# A nanobody loop against a replication protein A C-terminal domain

An isoleucine on a β-strand offers a hydrophobic foothold in a site otherwise rich in lysine and arginine. It belongs to the target, a replication protein A C-terminal domain-containing protein from a Deltaproteobacteria bacterium. The binder is a 124-residue nanobody.

Target sequence: MKPAEKPARKRVISRKTAGSTGSETVLGIIKKHKKGIDVSQLKAKTGFNDKKIRNIVHRASKQGKIKRIGRGLYVMA

Starting nanobody: QVQLVESGGGLVQAGGSLRLSCAASRRDSDFKTRAWFRQAPGKEREFVAKINLANGRTTYGDSVKGRFTISRDNAEYLVYLQMDSLKPEDTAVYYCAASNYDLESDDERYFQYWGQGTQVTVSS

Predicted structure:
Amino acid sequence: MKPAEKPARKRVISRKTAGSTGSETVLGIIKKHKKGIDVSQLKAKTGFNDKKIRNIVHRASKQGKIKRIGRGLYVMA
Amino acid sequence: QVQLVESGGGLVQAGGSLRLSCAASRRDSDFKTRAWFRQAPGKEREFVAKINLANGRTTYGDSVKGRFTISRDNAEYLVYLQMDSLKPEDTAVYYCAASNYDLESDDERYFQYWGQGTQVTVSS
């Protein structure tokens, strides 16, 4: 049997995997773009909404993992 | 695939003026940042000027402030570099560059598109 009430598993509050966090997804994409990628392209490639992308890049930038090189534009630090 | 093409380079006497132009191979290019860089023999390429095409804001390298002016035409197809009060030290190959993004950095590594360069020679 798969998760709880549904044969599919997953979900909302019960989802858990080490390689599937939103942050890891966004950083993985940024790593592939040495000349930068902006929030608009990150939204298009991930399907995440604007707020989620902004929160991820803000945190990663404060942690020194990425740096901002233009308006909404990021590269790996 | 977009190419940038510089024109207007040449030989000029010190104190003179020269105007460079940069055209994109496709007029529908979606550049947000256009810039000029230059490289003198034996030196690293250096930032000269850039313009943000959305708001017209410009930034200049310290060695050219007050003498050079970056501008664009109304249709944003061409970008110019007006070079006044030229000195022998301005002798270099001048490159135009562009980015699809609103790029605030002057670092050449982040510019996506480059021209082949045009030679400017300033004689004493």

Every structure and binding outcome here comes from computation, and nothing has been measured. Numbering runs sequentially along each chain and follows no antibody scheme.

The starting nanobody meets the target through its CDR3 loop, where all the substitutions below lie. The loop's backbone forms hydrogen bonds with the backbone of that isoleucine, target Ile69, and of nearby target Arg71. Each candidate is made from, and compared with, the incumbent, meaning the best design so far.

## The hydrophobic patch at target Ile69

Binder Leu103 rests against target Ile69. What is your verdict on leucine 103 to arginine: tighter, looser, or the same binding?

Result: Predicted to be much looser. No reliable bound arrangement emerges. A long, positive side chain probably suits neither the hydrophobic patch nor its basic surroundings.

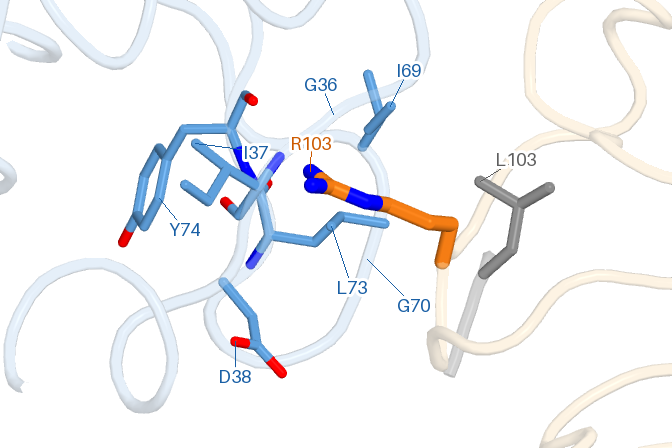
Leucine 103 to arginine, overlaid on the incumbent's pose near target Ile69, Gly70 and Leu73, with the old side chain gray, the new one orange and target residues blue. The close-ups each come from a single predicted structure, whose polar contacts are dashed; the discussion ignores those that don't recur across predictions.

If you try leucine 103 to phenylalanine at that same contact with target Ile69, what outcome do you anticipate?

Result: A large predicted decline, again with the binder's placement uncertain. Hydrophobic character alone seems insufficient, and both replacements may be too big for the space.

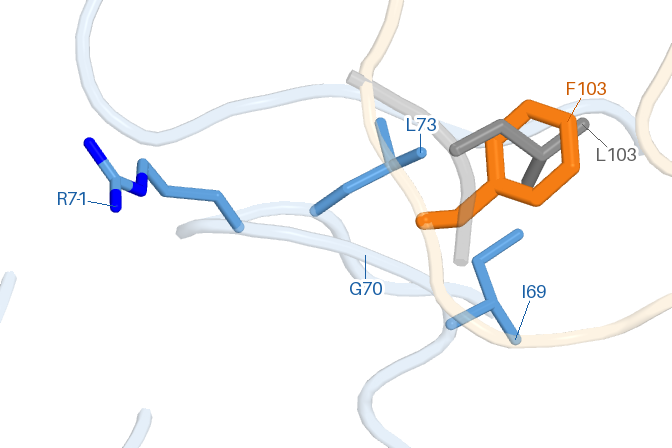
Leucine 103 to phenylalanine, overlaid on the incumbent's pose beside target Ile69, Gly70, Arg71 and Leu73.

## Around target Lys35, Lys67 and Arg68

Binder Arg109 makes a backbone hydrogen bond to target Lys35 and lies near the similarly charged target Lys67. What does arginine 109 to threonine do to binding?

Result: It impairs predicted binding. The backbone bond survives, while binder Tyr110 replaces binder Gln112 against target Lys35. Removing a like charge might seem helpful, and the contacts do not clearly explain the decline.

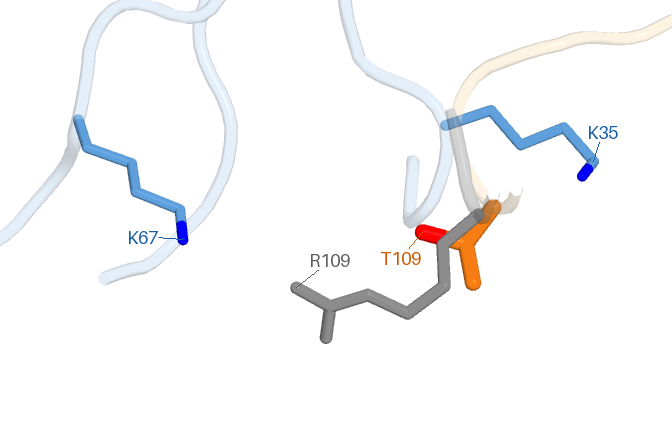
Arginine 109 to threonine, with target Lys35 and Lys67.

Binder Tyr110 lies against target Ile69 and Val75 and hydrogen-bonds to target Lys67. Is tyrosine 110 to leucine expected to enhance or reduce affinity?

Result: Expected to reduce it sharply. The model finds no dependable pose. Leucine cannot make a side-chain hydrogen bond and probably covers the hydrophobic surface less well than a flat ring.

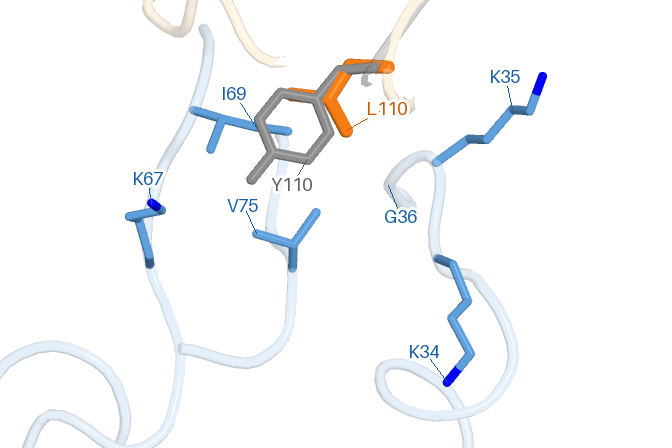
Tyrosine 110 to leucine, with target Lys35, Lys67, Ile69 and Val75.

One candidate combines glutamate 104 to glutamine, arginine 109 to isoleucine and tyrosine 110 to arginine. Binder Glu104 forms a salt bridge with target Arg68, pairs backbones with Ile69 and touches Gly70, while binder Arg109 and Tyr110 have the contacts just described. Is binding tightened or loosened?

Result: Greatly loosened, by the look of the prediction, which leaves the pose unresolved. Losing both an acid and an aromatic ring against a basic, partly hydrophobic site is a plausible cause, but no single substitution can be blamed.

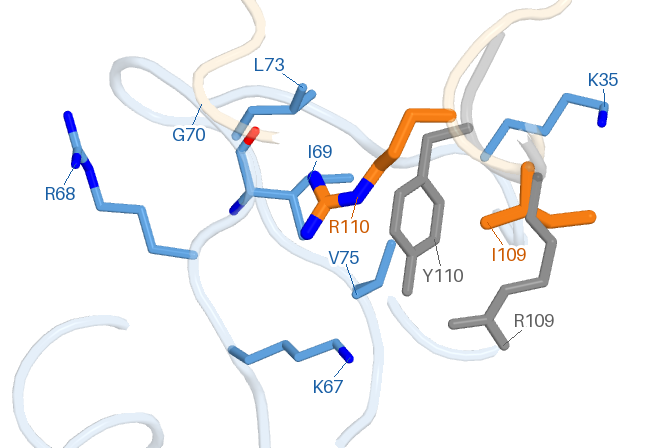
Tyrosine 110 to arginine and arginine 109 to isoleucine, overlaid on the incumbent's pose near target Lys35, Lys67, Ile69 and Val75.

Glutamate 104 to aspartate shortens the acid that pairs with target Arg68. Is this a better binder, a worse one, or equivalent?

Result: A worse binder, as modelled, so the starting design remains the incumbent. The salt bridge, backbone bond and contact with target Gly70 all persist, and binder Phe111 gains a backbone hydrogen bond to target Lys35. These contacts leave the loss unexplained.

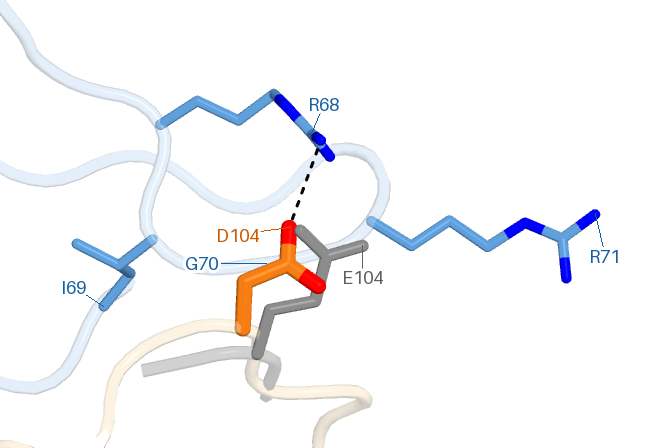
Glutamate 104 to aspartate, with target Arg68, Ile69, Gly70 and Arg71.

## Along the stretch from target Lys67 to Arg71

Consider aspartate 102 to glutamate, aspartate 107 to glutamate and glutamine 112 to tryptophan together. Binder Asp102 touches target Arg71 and pairs backbones with it, binder Asp107 has no lasting target contact, and binder Gln112 leans on target Lys35. What is your verdict: tighter, looser, or the same?

Result: Predicted to be tighter, and all three substitutions enter the incumbent. Glu102 adds a salt bridge to target Arg71, Glu107 forms one with target Lys67, and Trp112 stays against target Lys35. Binder Tyr101 also gains a hydrogen bond to target Asp38, although the binder loses its Leu103 packing and the hydrogen bonds from Arg109 and Tyr110. Longer acids may reach the basic side chains more easily, but this candidate cannot separate the three contributions.

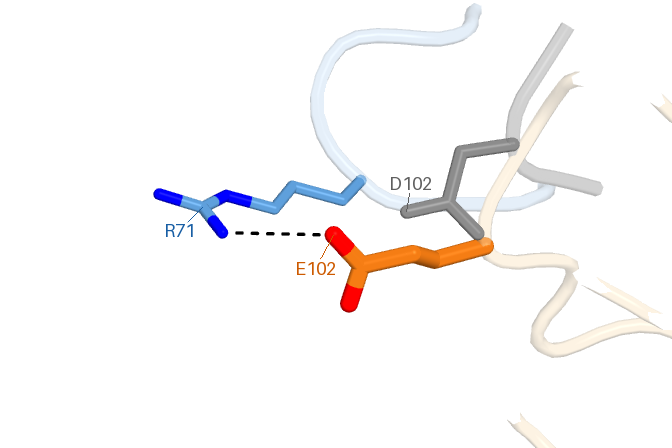
Aspartate 102 to glutamate, with target Arg71.

Binder Ser105 shares a backbone hydrogen bond with target Ile69. If you try serine 105 to threonine, what do you anticipate?

Result: A predicted improvement, which is carried forward. Thr105 only grazes target Ile69 in this model, so the contacts offer little explanation. Its branched side chain may help shape the loop.

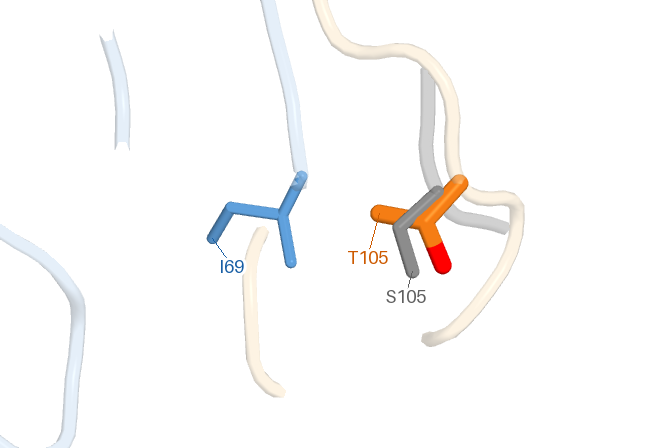
Serine 105 to threonine, with target Ile69.

Binder Asn100 makes no consistent contact with the target. What does asparagine 100 to proline do to binding?

Result: It enhances computed binding and joins the incumbent. Pro100 has no lasting target contact either, but binder Tyr101 switches its hydrogen bond from target Asp38 to Gln41, and binder Arg109 regains its backbone bond to target Lys35. Proline restricts the backbone and may hold the loop in a favorable shape.

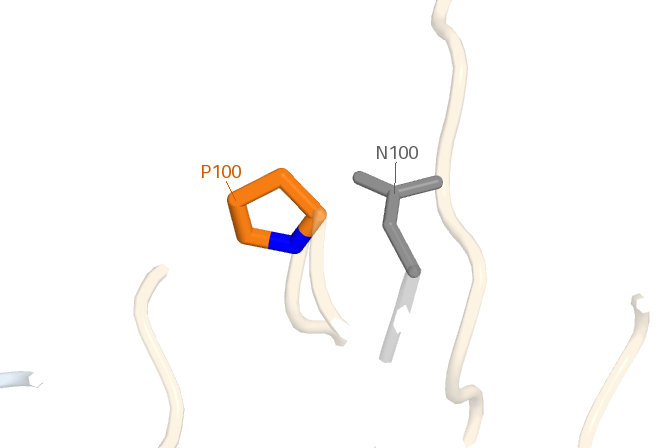
Asparagine 100 to proline, with no target residue close enough to be drawn.

Binder Leu103 now only brushes target Ile69, Gly70 and Leu73. In this setting, is leucine 103 to phenylalanine expected to enhance or reduce affinity?

Result: Expected to reduce it greatly, once more without a trustworthy pose. Light contact apparently does not mean there is room for a ring.

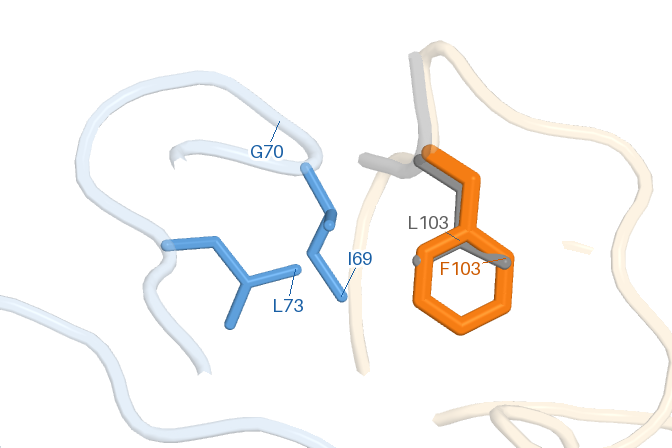
Leucine 103 to phenylalanine, with target Ile69, Gly70 and Leu73.

Binder Glu104 still bridges to target Arg68, bonds to the Ile69 backbone and touches Gly70. With glutamate 104 to valine, is binding tightened or loosened?

Result: Seemingly neither, according to the prediction, and the incumbent keeps glutamate. Val104 gives up the salt bridge but retains the backbone bond and nestles against target Ile69 and Gly70. Binder Tyr110 loses a contact with target Lys35. New packing may offset the lost charge pair. Since aspartate keeps the bridge yet fares worse, charge alone does not seem to govern this position.

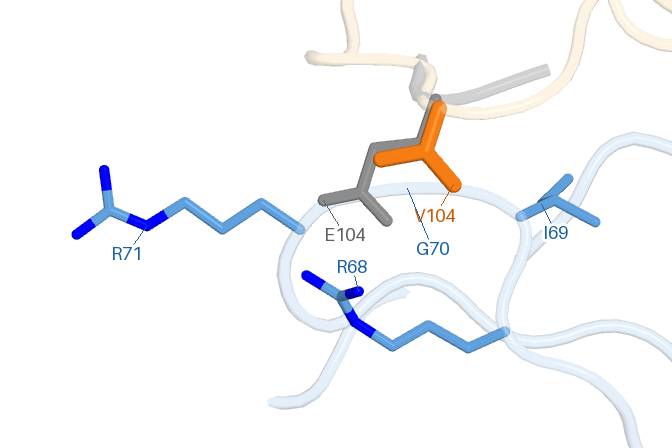
Glutamate 104 to valine, with target Arg68, Ile69, Gly70 and Arg71.

Now combine glutamate 102 to glycine, glutamate 104 to aspartate and tryptophan 112 to glutamate. The two existing acids pair with target Arg71 and Arg68, and the tryptophan lies on target Lys35. Is the candidate better, worse, or equivalent?

Result: A far worse binder by computation, with no well-defined complex. Glycine cannot form the salt bridge and may slacken the loop, and Asp104 is unfavorable by itself in the starting design. Each substitution's share is unknown.

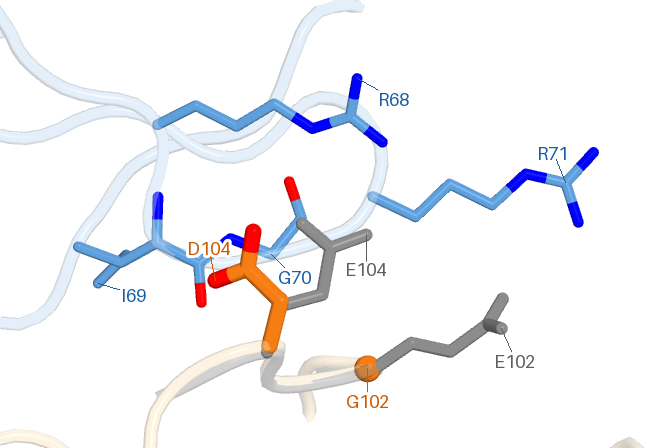
Glutamate 104 to aspartate and glutamate 102 to glycine, overlaid on the incumbent's pose beside target Arg68, Ile69, Gly70 and Arg71.

## The binder's tyrosines and their neighbors

In the incumbent, Tyr110 covers target Lys35, Ile69 and Val75. What is your verdict on tyrosine 110 to tryptophan: tighter, looser, or the same?

Result: Predicted to be looser. Trp110 touches the same residues, so the cause is not evident from the contacts. The larger ring may fit less comfortably, while preserving packing that leucine cannot supply.

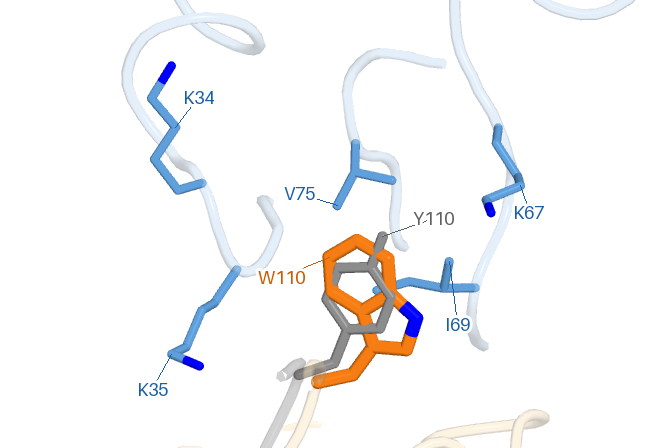
Tyrosine 110 to tryptophan, with target Lys35, Lys67, Ile69 and Val75.

Binder Glu102 holds target Arg71 through a backbone bond, packing and a salt bridge. If you try glutamate 102 to aspartate, what do you anticipate?

Result: A predicted decline. Asp102 makes only glancing contact with target Ile69, Gly70 and Arg71. This reversal isolates position 102 and suggests that glutamate's extra reach contributes to the earlier gain from three substitutions.

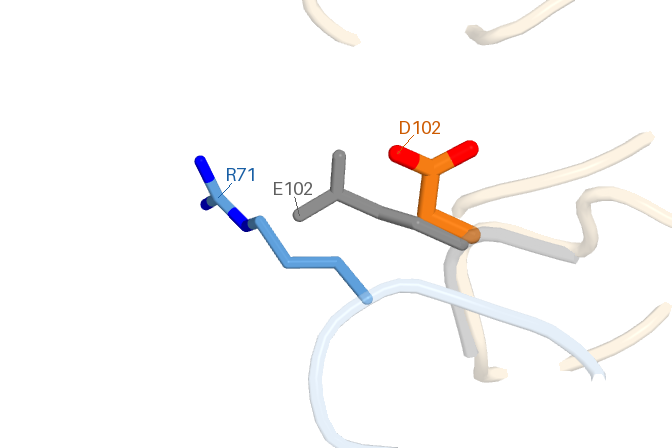
Glutamate 102 to aspartate, with target Arg71.

Binder Tyr101 sits against target Asp38 and Leu73 and hydrogen-bonds to target Gln41. What does tyrosine 101 to threonine do to binding?

Result: It severely impairs modelled binding. Thr101 keeps only the contact with target Leu73. Although threonine also carries a hydroxyl, it is probably too short to span these partners.

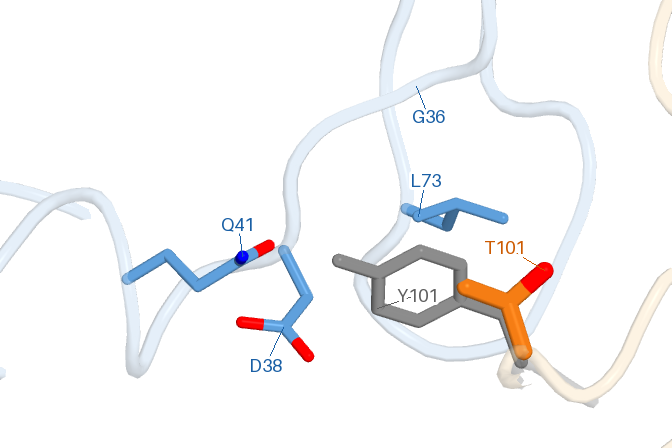
Tyrosine 101 to threonine, with target Gly36, Asp38, Gln41 and Leu73.

Another candidate joins glutamate 102 to leucine, tyrosine 110 to tryptophan and phenylalanine 111 to proline. In the incumbent, Glu102 pairs with target Arg71, Tyr110 covers target Lys35, Ile69 and Val75, and Phe111 just skims target Lys35. Is binding tightened or loosened?

Result: Much loosened, judging by a prediction that settles on no convincing pose. Leucine cannot make the salt bridge, tryptophan is unfavorable alone, and proline may distort the loop here, but their effects cannot be disentangled.

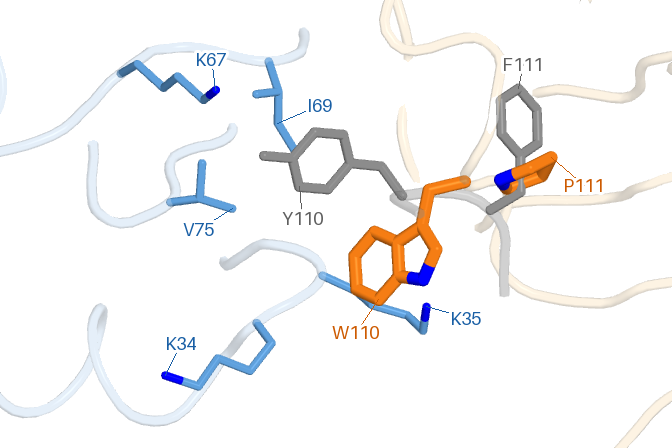
Tyrosine 110 to tryptophan and phenylalanine 111 to proline, overlaid on the incumbent's pose near target Lys35, Lys67, Ile69 and Val75.

Tyrosine 110 to alanine puts a methyl group where the ring meets target Lys35, Ile69 and Val75. Is this a better binder, a worse one, or equivalent?

Result: A far worse binder, as predicted. The nanobody adopts a different pose, with Ala110 only faintly touching target Ile69, Gly70 and Leu73. The ring likely helps anchor the loop in place.

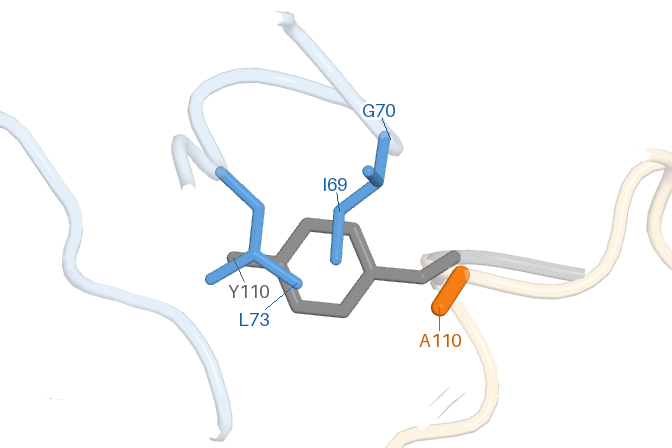
Tyrosine 110 to alanine, with the incumbent overlaid on the new pose near target Ile69, Gly70 and Leu73.

## The whole interface

The best design overall carries asparagine 100 to proline, aspartate 102 to glutamate, serine 105 to threonine, aspartate 107 to glutamate and glutamine 112 to tryptophan. It is predicted to bind far better than the starting nanobody, and its interface is modelled with confidence.

Final nanobody: QVQLVESGGGLVQAGGSLRLSCAASRRDSDFKTRAWFRQAPGKEREFVAKINLANGRTTYGDSVKGRFTISRDNAEYLVYLQMDSLKPEDTAVYYCAASPYELETDEERYFWYWGQGTQVTVSS

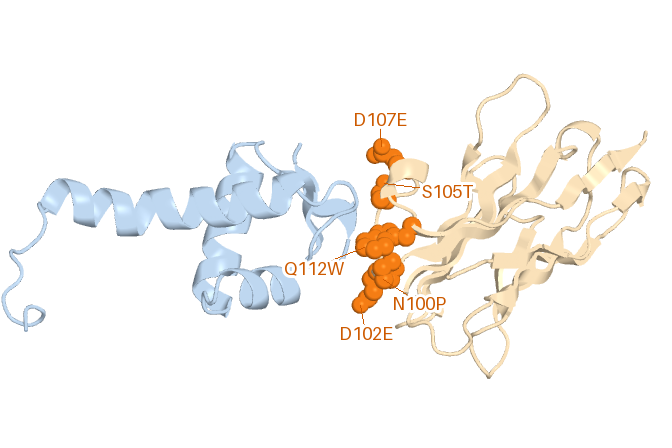
The final complex, with the target pale blue, the binder pale orange and side chains that differ from the start shown as orange spheres.

The predictions favor a loop that pairs backbones with target Ile69 and Arg71, flanked by two tyrosines. Binder Tyr101 spans target Asp38, Gln41 and Leu73, and binder Tyr110 covers target Lys35, Ile69 and Val75. Between them, binder position 102 prefers glutamate, which reaches target Arg71, while 104 accepts glutamate or valine. Threonine is favored at 105, where it rests on target Ile69 in the final model, and proline at 100, probably for loop shape. Binder Glu107 and Trp112 are compatible, but neither has a demonstrated benefit of its own, and the Glu107 salt bridge is not among the final contacts.

In the binder, the predictions argue most strongly against arginine or phenylalanine in place of Leu103, and against trading either tyrosine for a smaller side chain. They also disfavor tryptophan at 110, aspartate at 102 or 104, and threonine in place of Arg109, even though that arginine sits beside a positive charge on the target.